Fitting a minibinder to a CopY family regulator

A surface that mixes charges, hydroxyl groups and a few greasy patches poses an awkward chemical problem. Every polar group that a binder covers gives up water and needs a replacement partner, while the nonpolar patches call for a close fit. The site on our target, a CopY family transcriptional regulator from Actinomycetes, is such a surface, with serines and threonines along a helix, arginines and aromatic rings on neighboring strands, and glutamates nearby.

The target sequence is: MSTSHSADDDKDDKPVRRRPGQLEAEVMRVLGAASGPLTPGEVRDVLDPAGALSYSTVVTALSRLHEKAVVTRHRGDGRAFRYGALSDPAGLVAERMRRLLAREPDRASVLRRFVSTLDAGDEQVLRDLLSEPE

The starting design, a 92-residue minibinder, is: GDQIDLLFSAEFQSFMRERARKFISQFREFLRRHGNSPESKEALQAFQDDAFIEFDKATREYYRENGFDDIDPDTHDLIDALFDELIAELSQ

Folding the sequences together gives this model.
């Protein structure tokens, strides 16, 4: 039989600084603005430099985003995980393509073969993008 | 909603307590081995990453076994907040 004094009207037993669900959006914003992958501590420092946001909350938010396949996760020699943004599926595919190309010594040949396989619609999109002024 | 109902079920609360006790036991062992040296700060971060990721994976598996393929962000935030409070309570 439970004696639930903990059930006293807890709707307000502590103030909440963030609205529910807002943290993941903020984390994605931080990762998207970063020049490279960040550790959970680095993410927390940007989100809340005053230190009110707990480390565990940032780690689990990043873990949830990773399981949703919207961030990358790597562990280097320093043992802390580093996370980078994958803002959409097209961005993920584009980054994979970039990595494949970067590994090739004769990138011009790879690009030539890739372009020659494009259908007419994709070829036109590429022409339009390359013709746009900066 | 239904995900919040599961969070507050007696069974899930018991699951969280067991995981919190595991975390506390592991953290005490970590402190015994590493102390407060500068190298311990990096090791602490790695321990925390691993421990919180393990908890998150176990929680999502629990939810999956109860018919939820994903946990919405609001429920996740509540789970994390309650887990932190439970660790604080049990660490006394």
């Amino acid at each position: 039989m439970s004696t639930s004094h903990s059930a006293d009207d807890d709707k307000d037993d502590k103030p909440v600084r963030r609205r529910p669900g807002q943290l993941e959006a903020e984390v994605m914003r931080v990762l998207g603005a970063a020049s490279g992958p960040l550790t959970p501590g680095e993410v927390r420092d940007v989100l809340d430099p005053a230190g009110a946001l707990s480390y565990s909350t940032v780690v689990t938010a990043l873990s949830r985003l990773h399981e949703k396949a919207v961030v990358t996760r790597h562990r280097g020699d320093g043992r802390a995980f580093r996370y980078g943004a994958l803002s959409d599926p097209a961005g993920l595919v584009a980054e994979r393509m970039r990595r494949l190309l970067a590994r090739e010594p004769d990138r011009a040949s790879v690009l030539r073969r890739f372009v020659s396989t494009l259908d007419a619609g994709d070829e036109q999109v590429l022409r339009d993008l390359l013709s746009e002024p900066e | 909603g239904d995900q919040i109902d599961l969070l507050f079920s007696a069974e899930f609360q018991s699951f969280m307590r067991e995981r919190a006790r595991k975390f506390i036991s592991q953290f005490r062992e970590f402190l015994r081995r590493h102390g407060n040296s500068p190298e311990s700060k990096e090791a602490l971060q790695a321990f925390q990453d691993d421990a919180f990721i393990e908890f998150d994976k176990a929680t999502r598996e629990y939810y999956r076994e109860n018919g939820f393929d994903d946990i919405d962000p609001d429920t996740h935030d509540l789970i994390d907040a309650l887990f932190d409070e439970l660790i604080a309570e049990l660490s006394q």

All structures and outcomes here are computed, with each verdict coming from a predicted model's interface score and none from an experiment.

The binder meets the target with its third and fourth helices. The third runs from the target's strand residues R79 and F81, past Y55 and V59, to E67. The fourth lies against the target's S54, S56, T60 and R64. Each trial edits the binder and is compared with the parent, meaning the best design so far.

Trial 1 makes the edit D74->E, and the result is superior by the score. On the fourth helix, D74 only grazes the target's loop residue P20, whereas glutamate, one carbon longer with the same charge, rests against it. The binder also gains contacts from P73 to target G21, Q45 to target Y55 and D56 to target S63. The extra reach may help both helices settle. E74 is carried forward.

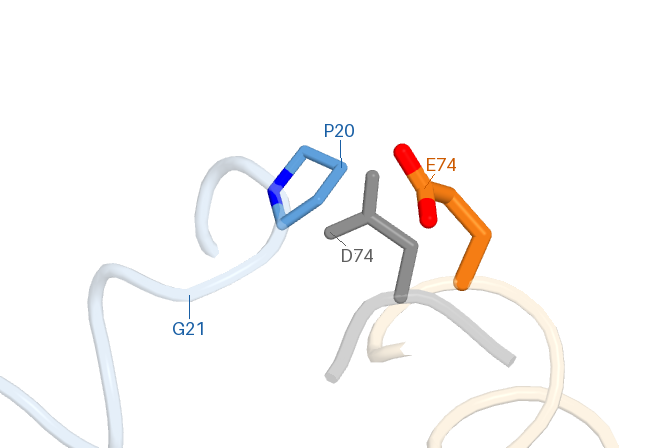
D74->E beside target P20 and G21, with the old side chain in gray, the new one in orange and target residues in blue. These views use one predicted model apiece and draw its polar contacts as dashes; the text counts only contacts that most of the models share.

Trial 2 combines E42->R with D49->L, and computed binding falls sharply. Both sit on the third helix. In the parent, E42 hardly reaches target G78 and R79, while D49 hydrogen bonds to target Y55 and the backbone of F81. The variant cannot be placed on the target with confidence. Leucine cannot make those bonds, and the new arginine could repel target R79, but the two effects cannot be separated here. The parent stays.

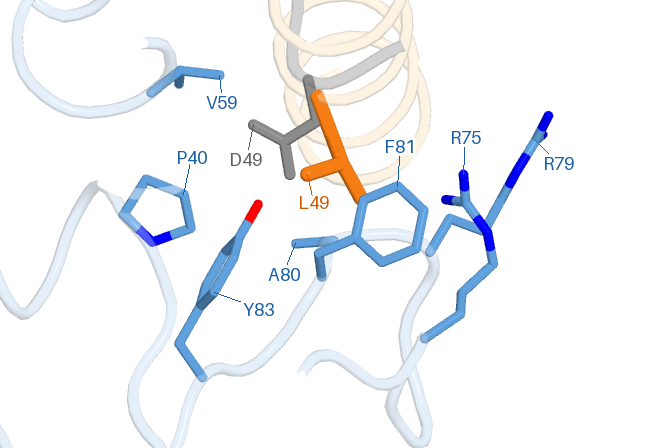
D49->L, with the variant laid onto the parent's pose, among target residues including P40, V59, F81 and Y83.

With Q45->S in trial 3, computed binding goes up. The glutamine on the third helix lies against target Y55, and the smaller serine touches target A80 instead. A short side chain may let this part of the helix sit more comfortably by the strand, though trading one contact for another does not clearly explain the gain. S45 joins the parent.

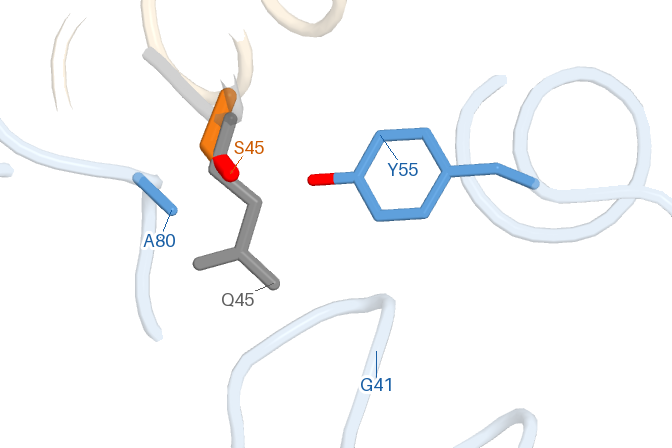
Q45->S with target G41, Y55 and A80.

Trial 4 tries D56->L, which is far inferior by the score. The parent's D56, midway along the third helix, lies against target T60 and S63 and hydrogen bonds to S63. With leucine, the model finds no reliable binding arrangement. Leucine branches at the same carbon as aspartate but offers a hydroxyl nothing to bond with, so it probably suits this polar patch poorly. D56 is kept.

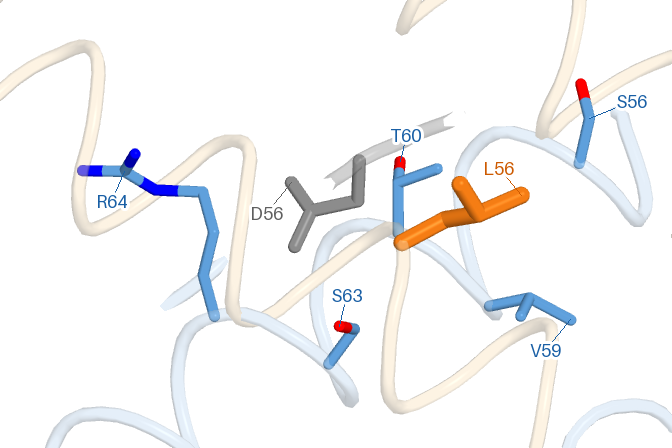
D56->L, with the variant laid onto the parent's pose, near target V59, T60, S63 and R64.

Trial 5 pairs S45->E with H76->Y, and the pair is superior by the score. Glutamate keeps the serine's contact with target A80. On the fourth helix, histidine touches target T60 and R64, while tyrosine lies against R64 alone, and the binder's F83 gains a contact with target S56. An aromatic ring is a good companion for arginine, and an added negative charge may suit the arginine-rich strands, but neither edit can be credited separately. Both are carried forward.

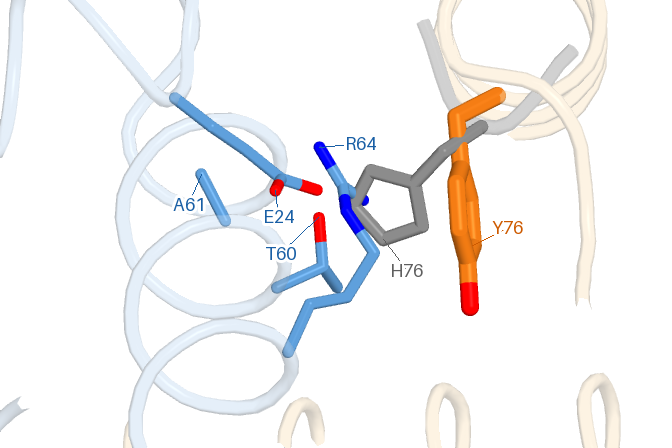
H76->Y with target E24, T60, A61 and R64.

In trial 6, A46->G leaves computed binding about level. The alanine's methyl group, on the third helix, rests on target R79, while glycine only brushes R75, R79 and A80. That small contact apparently contributes little. With nothing gained, the parent keeps A46.

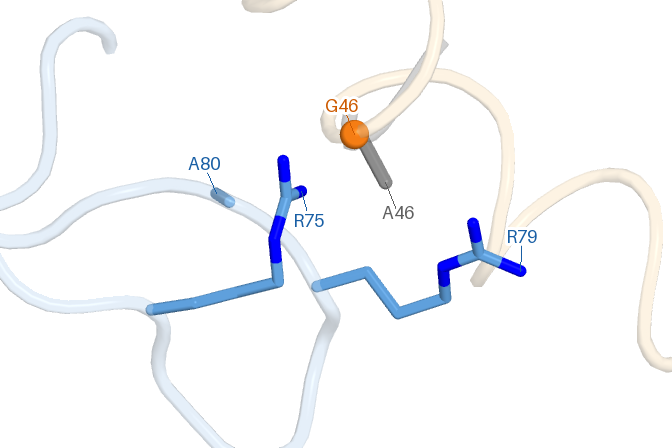
A46->G beside target R75, R79 and A80.

Trial 7 introduces P73->E, and computed binding goes down steeply. The binder's proline, on the fourth helix, sits against target G21. Glutamate retains that contact and adds hydrogen bonds to the backbone of target L23 and E24, but it also brings its negative charge close to the E24 side chain. Elsewhere the binder's E45 picks up target Y55, while its D80 loses target T57 and its F83 loses target S56. The new bonds seem not to repay the repulsion and the loss of a compact, rigid ring. The edit is dropped.

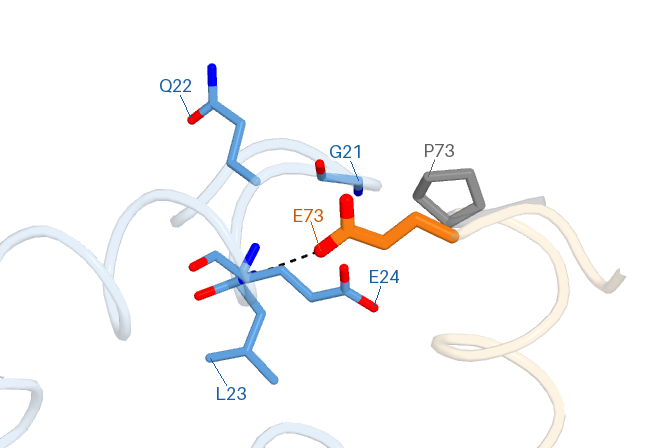
P73->E against target G21, Q22, L23 and E24.

Trial 8 makes the edit D49->E and is inferior by the score. Aspartate touches target F81 and hydrogen bonds to both its backbone and Y55. Glutamate keeps the F81 interactions and reaches target P40 and V59, but bonds to Y83 in place of Y55. More contacts do not mean a better fit here. The charge is unchanged, which suggests that the shorter side chain positions it better, and D49 stays.

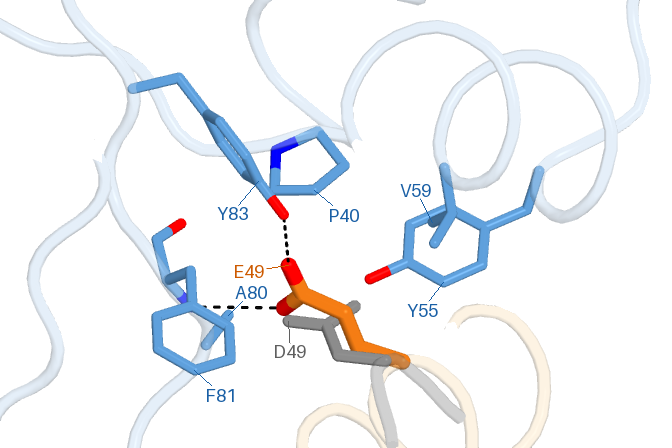
D49->E among target P40, Y55, V59, F81 and Y83.

Trial 9 puts P73->E together with D80->N, and the variant is far inferior by the score. This time E73 touches target P20 and G21 and bonds to the G21 backbone. On the same helix, asparagine preserves D80's hydrogen bond to target T60 but gives up its T57 contact and its salt bridge with R64. The binder also loses contacts from F55 to target T60 and D56 to target S63, along with D77's bond to the G21 backbone. Since P73->E is very costly alone, the share due to D80->N is unclear. Neither is kept.

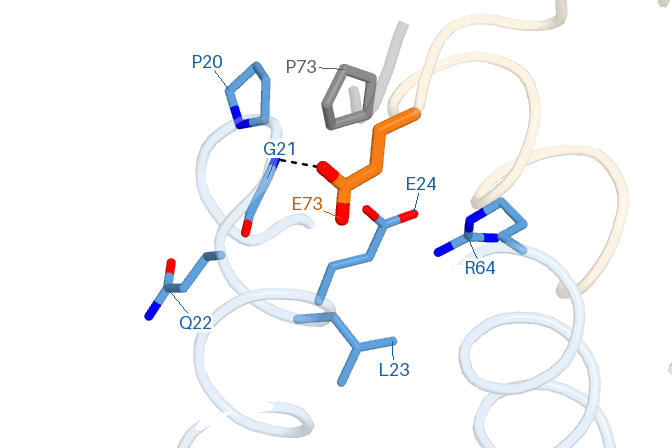
P73->E with target P20, G21, E24 and R64.

Trial 10 applies A46->G and Q48->M, and computed binding is essentially unchanged. Glycine again makes only glancing contact with the target's strands. Methionine lies against target Y55 just as glutamine does, which suggests that this third-helix position offers the ring a surface and has no special need for an amide. The parent remains as it is.

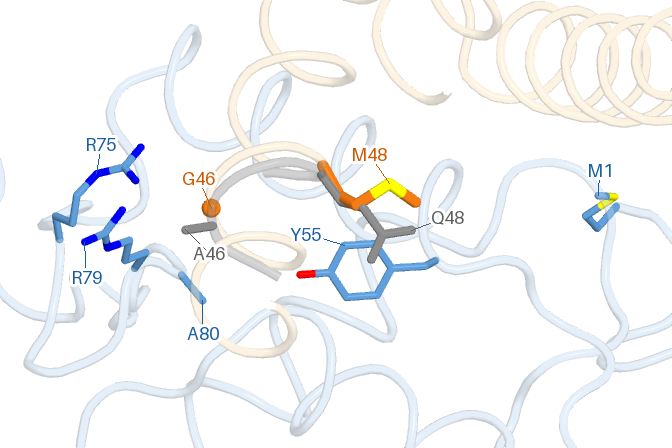
A46->G and Q48->M with target Y55, R75, R79 and A80.

After D56->Q in trial 11, computed binding drops a long way. The aspartate's contacts with target T60 and S63 give way to a complex that cannot be modelled confidently. Glutamine can hydrogen bond, yet it fares badly as leucine does, so polarity alone seems insufficient. The position probably needs aspartate's short reach, its charge or both, and the parent retains it.

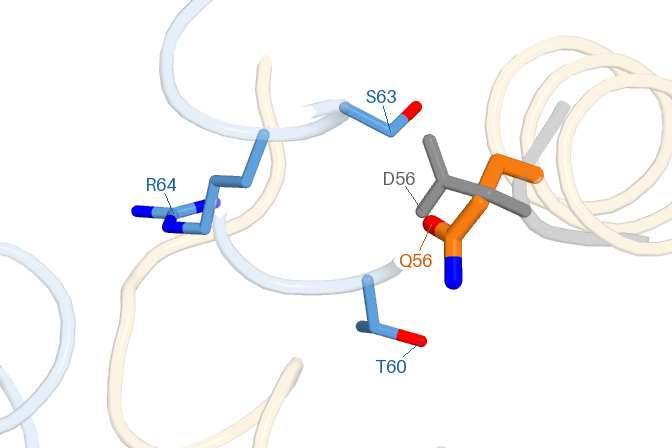
D56->Q near target T60, S63 and R64.

Trial 12 joins D49->E and P73->E, a combination that is far inferior by the score. E49 again exchanges target Y55 for Y83, and E73 again sits near the like charge of target E24. The binder's F55 loses target T60 and its D80 loses target T57. Its K57 moves away from target R73, but any relief between those positive charges is evidently too small. Each edit is harmful alone, neither rescues the other, and both are discarded.

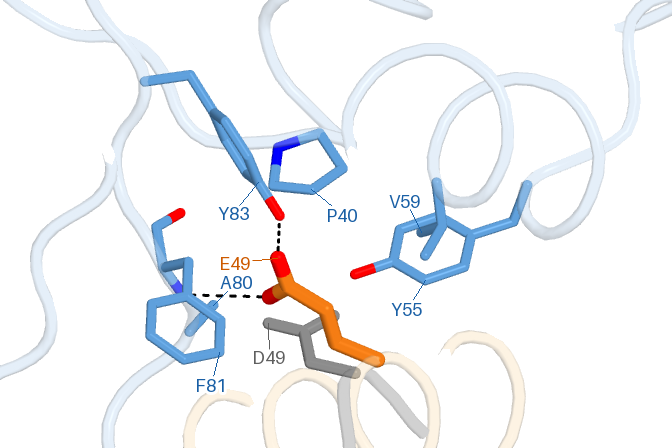
D49->E with target P40, Y55, V59, F81 and Y83.

Trial 13 makes the edit R60->E, and computed binding goes down heavily. The arginine, on the third helix, lies against target E67 and forms a salt bridge with it. Glutamate turns that attraction into repulsion, and the binder's D56 also ends up near E67. Although the binder's P73 gains target P20, its D56, D77 and D80 lose contacts with target S63, G21 and T57, respectively. The charge reversal appears to unsettle both helices, so R60 stays.

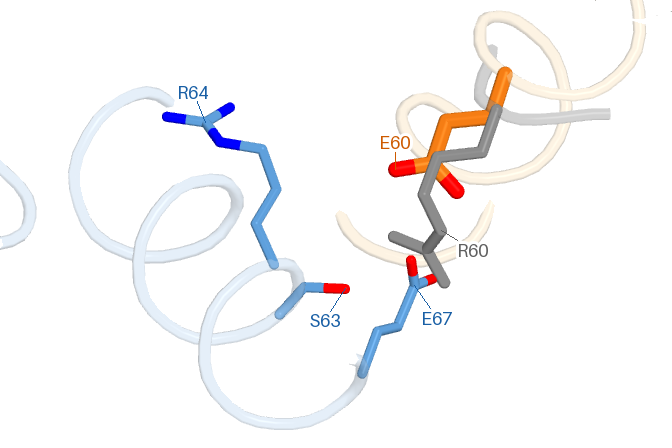
R60->E beside target S63, R64 and E67.

Trial 14 tests I53->L, which proves far inferior by the score. On the third helix, both side chains lie against target R73 and F81, so the local contacts do not explain the size of the loss. Farther away, the binder's F55, D77 and D80 lose contacts with target T60, G21 and T57, respectively. Moving the side chain's branch point may shift how the whole binder sits. Isoleucine is retained.

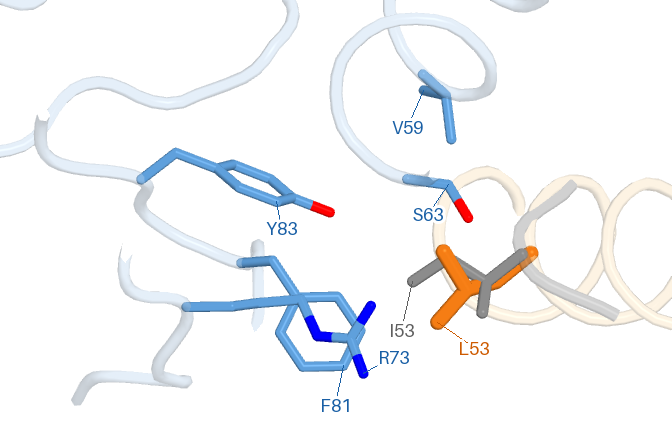
I53->L among target V59, S63, R73, F81 and Y83.

Trial 15 brings in D49->H, and computed binding falls greatly. Where aspartate bonds to target Y55 and the F81 backbone, histidine leaves the model without a dependable placement for the binder. Its ring is bulkier and lacks the negative charge. Taken with the glutamate and leucine variants, this points to a spot that suits a short carboxylate, and D49 remains.

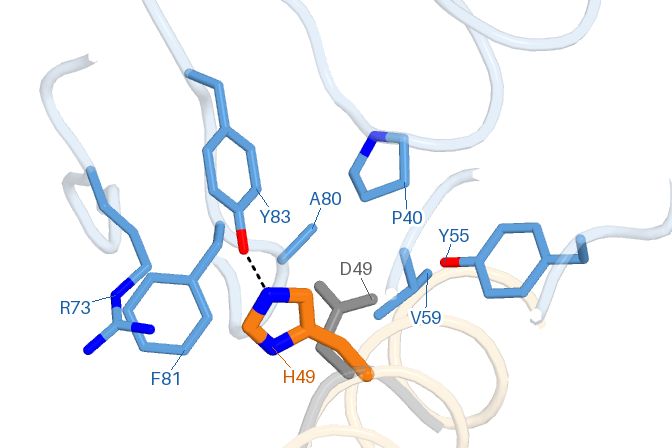
D49->H among target P40, Y55, V59, F81 and Y83.

Trial 16 couples A46->G with D80->N, and the result is far inferior by the score. Glycine again loosens the contact with target R79. Asparagine touches and bonds to target T60 but loses T57 and the R64 salt bridge, while the binder's F55, D56 and D77 lose contacts as in trial 9. Because A46->G alone makes little difference, D80->N is the likely cause, probably through its missing charge. Neither edit is adopted.

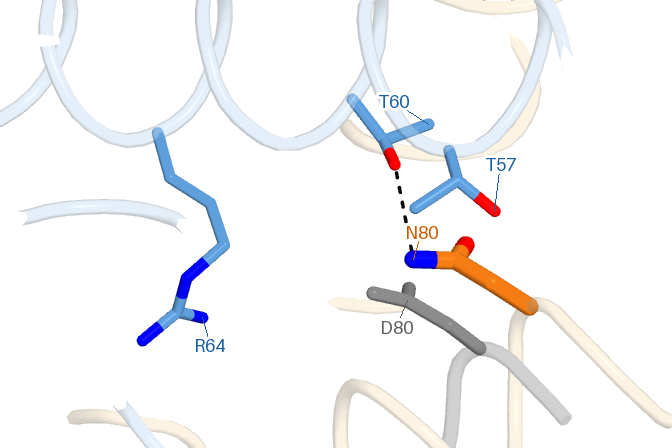
D80->N with target T57, T60 and R64.

The best design overall is the one from trial 5, which differs from the start by Q45->E, D74->E and H76->Y. It is far superior to the start by the score, and its interface is predicted with confidence. E74 is no longer among its clear contacts, so that residue's benefit may be indirect.

Its sequence is: GDQIDLLFSAEFQSFMRERARKFISQFREFLRRHGNSPESKEALEAFQDDAFIEFDKATREYYRENGFDDIDPETYDLIDALFDELIAELSQ

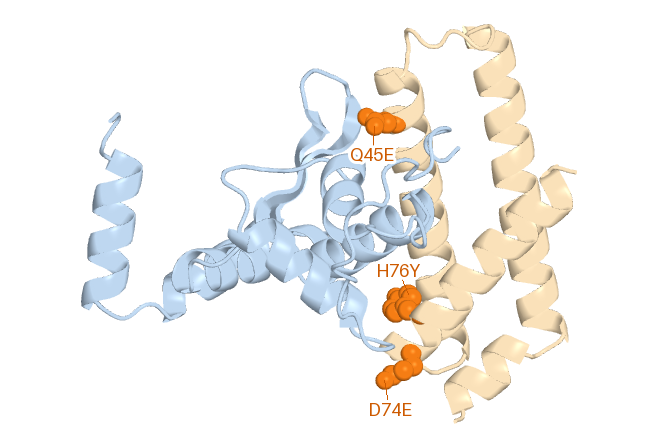
The final complex, with the target in pale blue, the binder in pale orange and the side chains that differ from the start as orange spheres.

For this target, the predictions favor precisely placed charges. The binder wants aspartate at 49 for target Y55 and the F81 backbone, aspartate at 56 for target T60 and S63, arginine at 60 for target E67, and probably aspartate at 80 for target T60 and R64. Shape matters too, with isoleucine favored at 53 against target F81 and proline at 73 against target G21. The binder's D50 pairs with target R75, its F52 covers target Y55, S56 and V59, its D77 bonds to the target's G21 backbone, and its D84 bonds to target S54 and S56, though no trial tests these four.

The modelled gains come from around that core, with glutamate at binder position 74 and the combination of glutamate at 45 and tyrosine at 76, while 46 and 48 tolerate some change. The predictions argue against placing acids beside target E24 or E67, lengthening or neutralizing the central aspartates, and assuming that a similar side chain will fit equally well.